# Side-chain swaps in a minibinder against an ECF transporter ATPase

The target is a sequence from the ATPase component of the general energizing module of ECF transporters in Staphylococcus aureus. Its site consists of largely hydrophobic β-strands with flanking helices and loops. A 74-residue minibinder pairs its second and third strands with these strands and lays its helices against them.

Target sequence: MNPDIIVVDEPTAGLDPQSKRQVMRLLKSLQTDENKTIILISHDMNEVARYADEVIVMKEGSIVSQTSPKELFKIKKKLADWHIGLPEIVQLQYDFEQKYQTKLKDIALTEEAFVSLYKEWQHEK

Starting binder, the first working design: PPRRFRWRAERLNLGGRDLPVLVAVPEDEDSDPPAEELVRRLGFRSMEEFLAVANIAAKRPGIVAVINEDKPPQ

Here is the predicted structure of the unmutated complex.
Amino acid sequence: MNPDIIVVDEPTAGLDPQSKRQVMRLLKSLQTDENKTIILISHDMNEVARYADEVIVMKEGSIVSQTSPKELFKIKKKLADWHIGLPEIVQLQYDFEQKYQTKLKDIALTEEAFVSLYKEWQHEK
Amino acid sequence: PPRRFRWRAERLNLGGRDLPVLVAVPEDEDSDPPAEELVRRLGFRSMEEFLAVANIAAKRPGIVAVINEDKPPQ
Repeated sequence: MNPDIIVVDEPTAGLDPQSKRQVMRLLKSLQTDENKTIILISHDMNEVARYADEVIVMKEGSIVSQTSPKELFKIKKKLADWHIGLPEIVQLQYDFEQKYQTKLKDIALTEEAFVSLYKEWQHEK
Repeated sequence: PPRRFRWRAERLNLGGRDLPVLVAVPEDEDSDPPAEELVRRLGFRSMEEFLAVANIAAKRPGIVAVINEDKPPQ
């Protein structure tokens, strides 16, 4: 495997939510259609959750974490130490779990994934 | 070991938004040193730090997100 690497820095900065989604969908299409690797520099956790295959956290000149988005958003104490917030859908899931005193089988990175986890939870009740 | 990349500044149009991007291709020959300035503008403290990230990303195609605490968000 030897794909080209494209580095994109905060490509959706300053855009409204609909425009952000459009840009990210086009970027994802470029990645898949041309079998490329994209290094996405971003502080938008909704984008990271929805689109990233892997997340690297850099702090003080070094890599402090290399994980999947799912694993990253499970380590809440370290996220606070790194000043990294939760994606909206992850926050919604944690709020749901607290309200209903339950724990879903996995962490949802998208609305569609959350609905699927919710339906599974309902069938097991 | 460190890898040598030929880094080119290119422009990418995404939904009417024209973005400057940095494109890497494998290269055995010496590259022009301007890449170090671009690497710093991207928020990496050194070429070595950036290459560590690039080597991880090069293992498979996909989107690798970098959250850089050394470059605070706007």

Every structure and binding outcome here is predicted by computation, and none is measured.

## I63M and I67L

In the binder's third strand, Ile63 lies among target residues including Gln31, Leu40 and Tyr51, while Ile67 meets target Met45, Val55 and Ile84. Swapping them for methionine and leucine is predicted to be neutral for binding, so the working design stands. Met63 trades target Gln31 for Leu27, and Leu67 adds target Val57. Both remain hydrophobic and keep their backbone pairing, which may explain the tolerance.

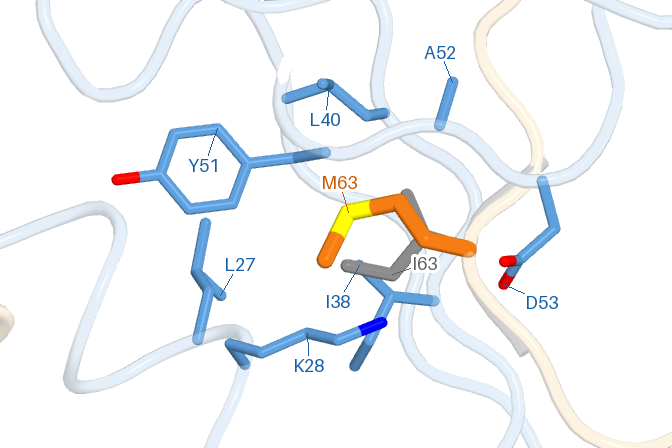
I63M, with the old side chain gray, the new one orange, and target residues including Leu27, Leu40 and Tyr51 blue. Throughout, dashed lines are the polar contacts of just the one model drawn; the text counts only contacts that most of the models share.

## R17P

Arg17, in the binder's second strand, hydrogen-bonds to the backbone of target Pro11 and Ala13 and touches Leu15. The modelled outcome of a swap to proline is essentially no change, and arginine stays. Pro17 makes no lasting target contact, suggesting that the arginine's bonds contribute little overall.

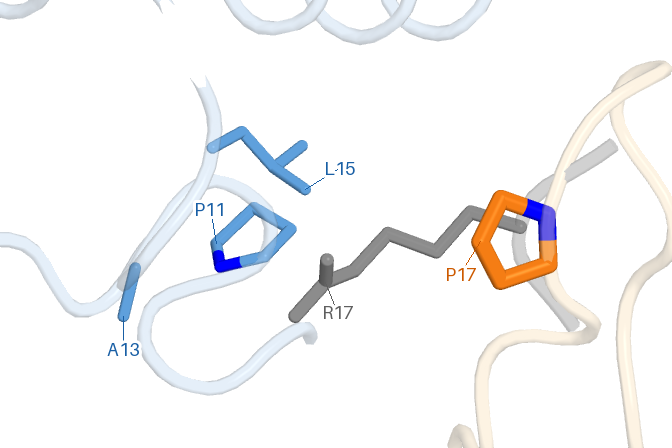
R17P beside target Pro11, Ala13 and Leu15.

## L42F

Leu42, in the binder's first helix, rests against target Val7, Asp9 and Ile41. Computed against the working design, phenylalanine here is strongly positive for binding and is carried forward. Phe42 has the same partners, so the contacts alone do not explain the gain. Its broad ring may cover these strand residues more completely.

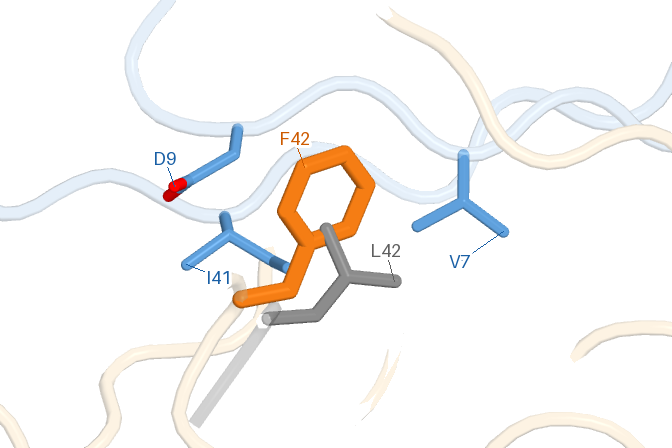
L42F against target Val7, Asp9 and Ile41.

## V23Q and E69Q

The binder's second-strand Val23 touches target Pro3 and Ile6; its loop residue Glu69 touches target Lys59 and Trp82 and hydrogen-bonds to His83. With both swapped for glutamine, the binder is expected to bind more tightly, and this becomes the working design. Gln23 only grazes the target, while Gln69 hydrogen-bonds to the backbone of target Trp82. An amide can donate such a bond where a carboxylate cannot, but either swap could account for the gain.

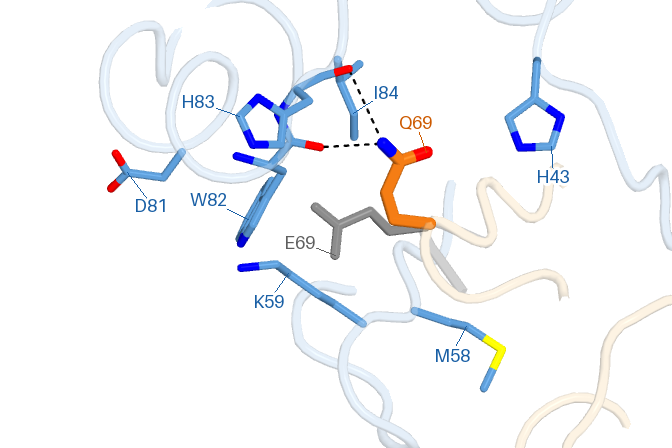
E69Q among target residues including Met58, Lys59, Trp82 and His83.

## G62V

Gly62, in the binder's third strand, pairs with the backbone of target Lys36 and Ile38. Valine is predicted to be severely detrimental to binding, so glycine remains. Val62 touches target Asp53 and exchanges the Lys36 bond for one to Thr37, while binder Ile63 loses target Leu40. A branched side chain probably crowds this spot and shifts the strand.

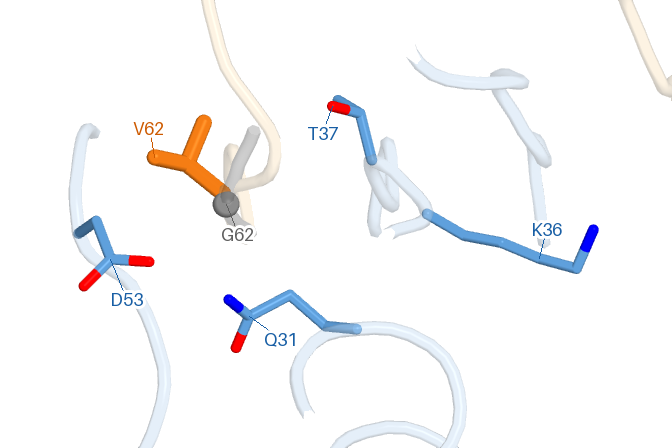
G62V near target Gln31, Lys36, Thr37 and Asp53.

## E49D

Glu49, in the binder's second helix, lies against target Met58 and Gly61. Shortening it to aspartate brings no appreciable change in computed engagement, and the swap is not kept. Asp49 reaches only target Gly61, so its contact with Met58 appears dispensable.

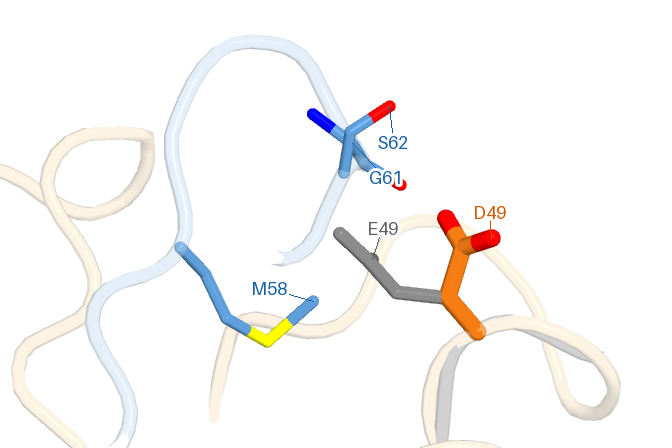
E49D beside target Met58, Gly61 and Ser62.

## L51D and Q69L

Leu51, in the binder's second helix, has no persistent target contact, whereas binder Gln69 touches target Lys59 and bonds to the Trp82 backbone. The design with Asp51 and Leu69 computes as positive for binding, and both swaps are adopted. Asp51 also stays off the target. Leu69 keeps the backbone pairing with target Met58 and nestles among Val57, Lys59, Trp82 and Ile84. This largely nonpolar pocket plausibly suits leucine, although its effect is not isolated.

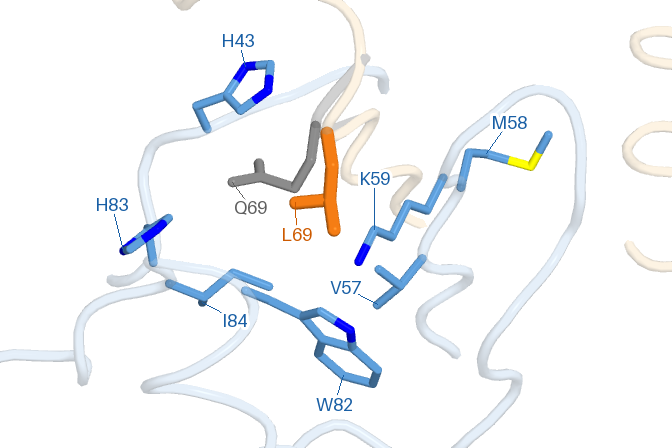
Q69L among target residues including Val57, Met58, Trp82 and Ile84.

## A65V

Ala65, midway along the binder's third strand, touches target Val48. With valine in its place, the binder is predicted to bind much as before, and alanine is retained. Val65 adds target Leu40 and Ala52, but binder residues 60 to 62 lose contacts, perhaps offsetting the extra packing.

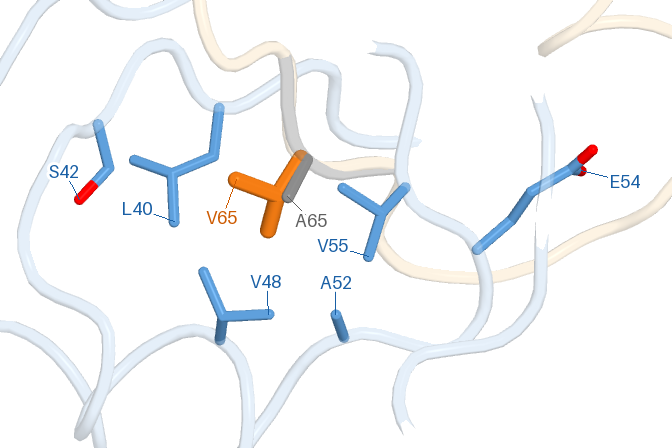
A65V facing target residues including Leu40, Val48 and Ala52.

## A52I and A65L

Binder Ala52, in the second helix, skims target Ile63, and binder Ala65 meets target Val48. Swapping them for isoleucine and leucine is expected to be neutral for binding, leaving the working design unchanged. Ile52 remains peripheral. Leu65 adds target Leu40, Ser42 and Ala52, while binder Ile63 loses target Lys28 and Tyr51. Again, bulk seems to gain contacts at its neighbours' expense.

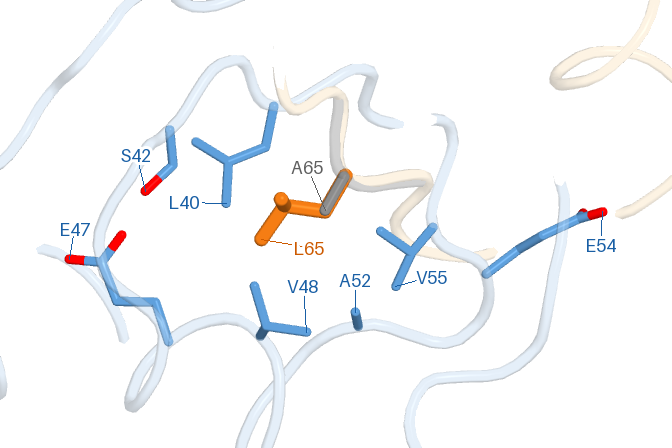
A65L with target residues including Leu40, Ser42, Val48 and Ala52.

## A24K

Ala24, in the binder's second strand, both touches target Ile5 and pairs with its backbone. The predicted outcome of a swap to lysine is a loss of engagement, so alanine stays. Lys24 preserves those contacts, but binder Phe5 and Gln23 lose their interactions with target Ile5. The long, charged side chain may disturb its neighbours around this hydrophobic residue.

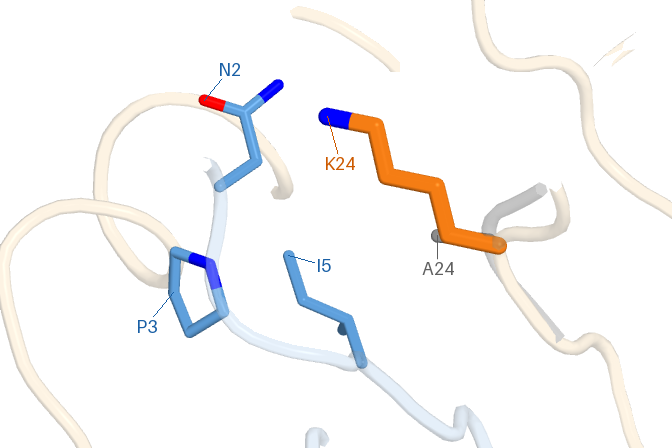
A24K beside target Asn2, Pro3 and Ile5.

## L69M

Binder Leu69 occupies the pocket lined by target Val57, Trp82 and Ile84. Against the working design, the computed result for methionine is flat, and leucine is kept. Met69 loses target Ile84 but holds the other partners, suggesting that either nonpolar side chain suffices.

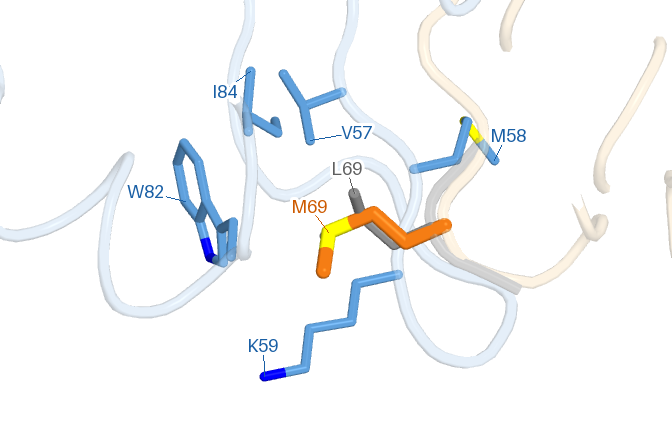
L69M among target Val57, Met58, Lys59, Trp82 and Ile84.

## Q23V and F42L

Binder Gln23 now hydrogen-bonds to target Asp4 and the Ile5 backbone, and binder Phe42 covers target Val7, Asp9 and Ile41. Once both revert to their starting residues, the binder is modelled to bind more loosely, and neither reversion is kept. Val23 lacks those hydrogen bonds, and Leu42 misses target Val7. This agrees with the earlier benefit of phenylalanine, but leaves the share of position 23 unresolved.

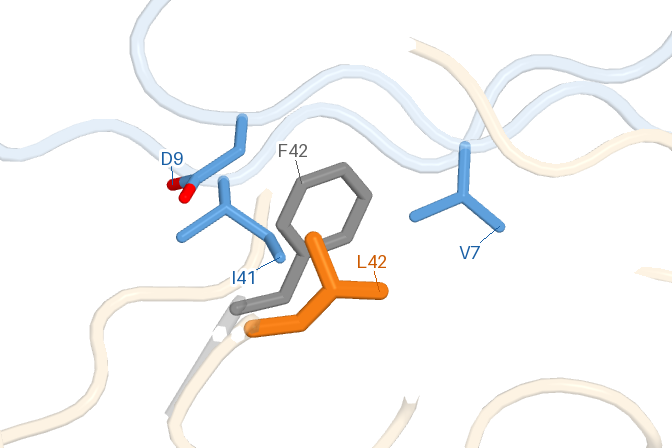
F42L against target Val7, Asp9 and Ile41.

## A54Y

Ala54, in the binder's second helix, only brushes target Ile5 and Ile39. Tyrosine is predicted to be highly detrimental to binding and is discarded. Tyr54 presses against target Ile5, while binder Phe5 loses that contact and binder Gln23 loses its hydrogen bonds. The ring probably needs more room than exists here.

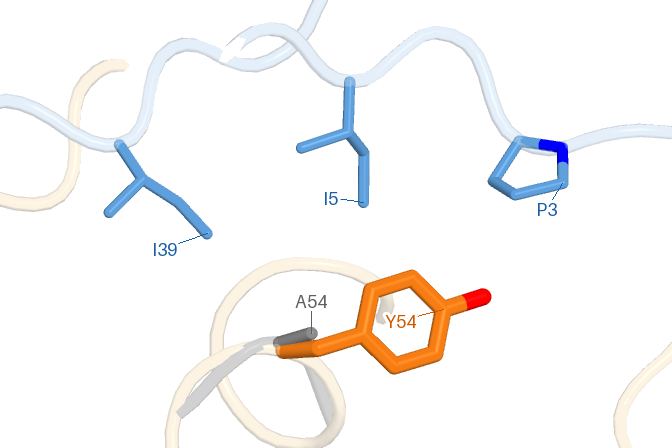
A54Y near target Pro3, Ile5 and Ile39.

## L22H and I67L

The binder's second-strand Leu22 rests on target Val7, and its Ile67 meets target Met45, Val55 and Ile84. The computed outcome of introducing His22 and Leu67 is a loss, so the working design stands. His22 keeps its backbone bond to target Val7 but loses the packing, and Leu67 trades target Ile84 for Val57. Since I67L was tolerated in an earlier pair, the polar histidine is the likelier cause, though it is not tested alone.

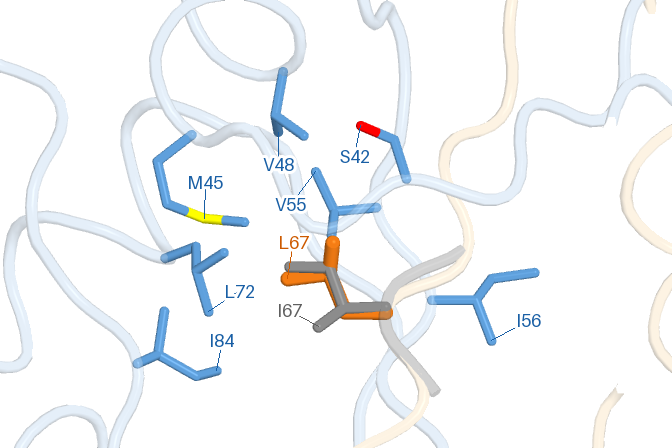
I67L among target residues including Met45, Val55 and Ile84.

## R45V and G62I

Binder Arg45, in the loop between the helices, touches target Glu60 and Gly61, while binder Gly62 pairs with target Lys36 and Ile38. The design with Val45 and Ile62 computes as negative for binding and is set aside. Val45 retains only target Gly61; Ile62 loses the bond to target Lys36 and meets Asp53 and Glu54. The resemblance to G62V suggests crowding again, although R45V may also matter.

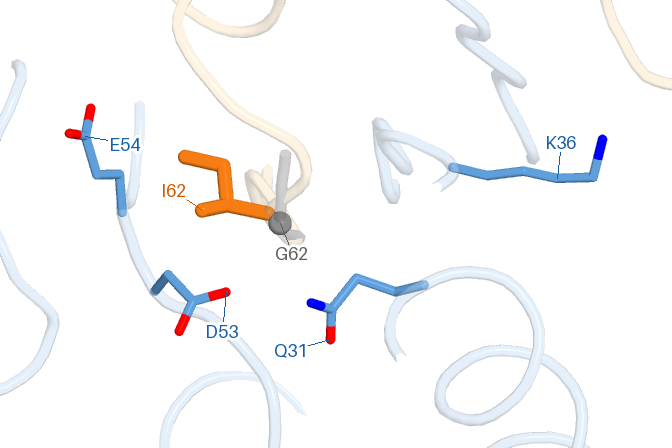
G62I near target Gln31, Lys36, Asp53 and Glu54.

## I67A

Binder Ile67 contacts target Met45, Val55 and Ile84 through its side chain. Once it is trimmed to alanine, the binder is expected to bind about as before, and the working design keeps isoleucine. Ala67 loses that packing yet still pairs with target Ile56 and Met58, so the backbone may matter most here.

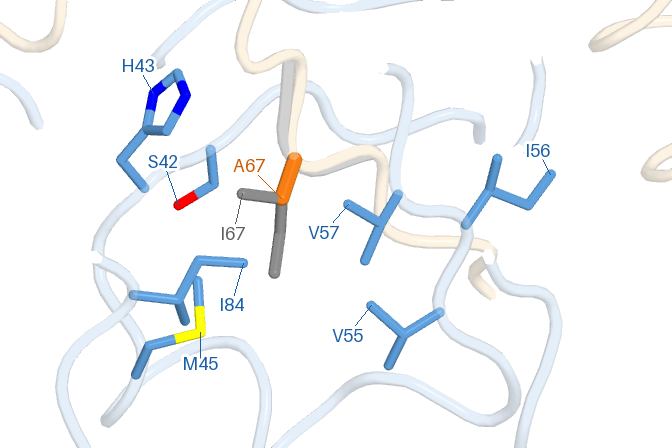
I67A with target residues including Met45, Val55, Ile56 and Ile84.

## The final design and what the target favors

The best design overall carries V23Q, L42F, L51D and E69L, and is predicted to bind far better than the start, with a confidently modelled interface.

Final binder sequence: PPRRFRWRAERLNLGGRDLPVLQAVPEDEDSDPPAEELVRRFGFRSMEEFDAVANIAAKRPGIVAVINLDKPPQ

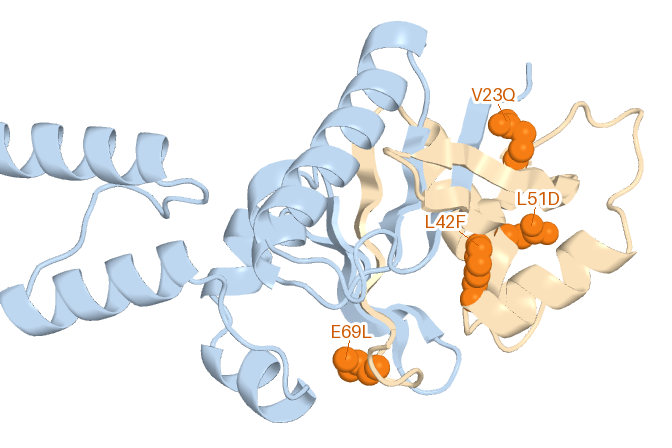
The final complex, with the target pale blue, the binder pale orange and the side chains that differ from the start as orange spheres.

The predictions favor a binder that pairs with the target's strands and covers their hydrophobic side chains. Binder residues 22, 24, 62 to 67 and 69 supply the backbone pairing. The clearest side-chain gain is phenylalanine at binder position 42, over target Val7 and Ile41. Leucine or methionine suits position 69, beside target Val57 and Trp82, and leucine appears preferable to histidine at 22. Binder Gln23 and Asp51 are reasonable to retain, although they, like Leu69, arrive only in paired swaps.

Extra contacts do not by themselves improve predicted binding: larger residues at binder position 65 bring no benefit, and shedding contacts at 17, 49 or 67 costs little. The predictions instead favor small residues where space seems tight, namely binder Gly62, Ala24 and Ala54. The swaps to avoid are branched side chains at 62, a long charged one at 24 and a bulky aromatic at 54.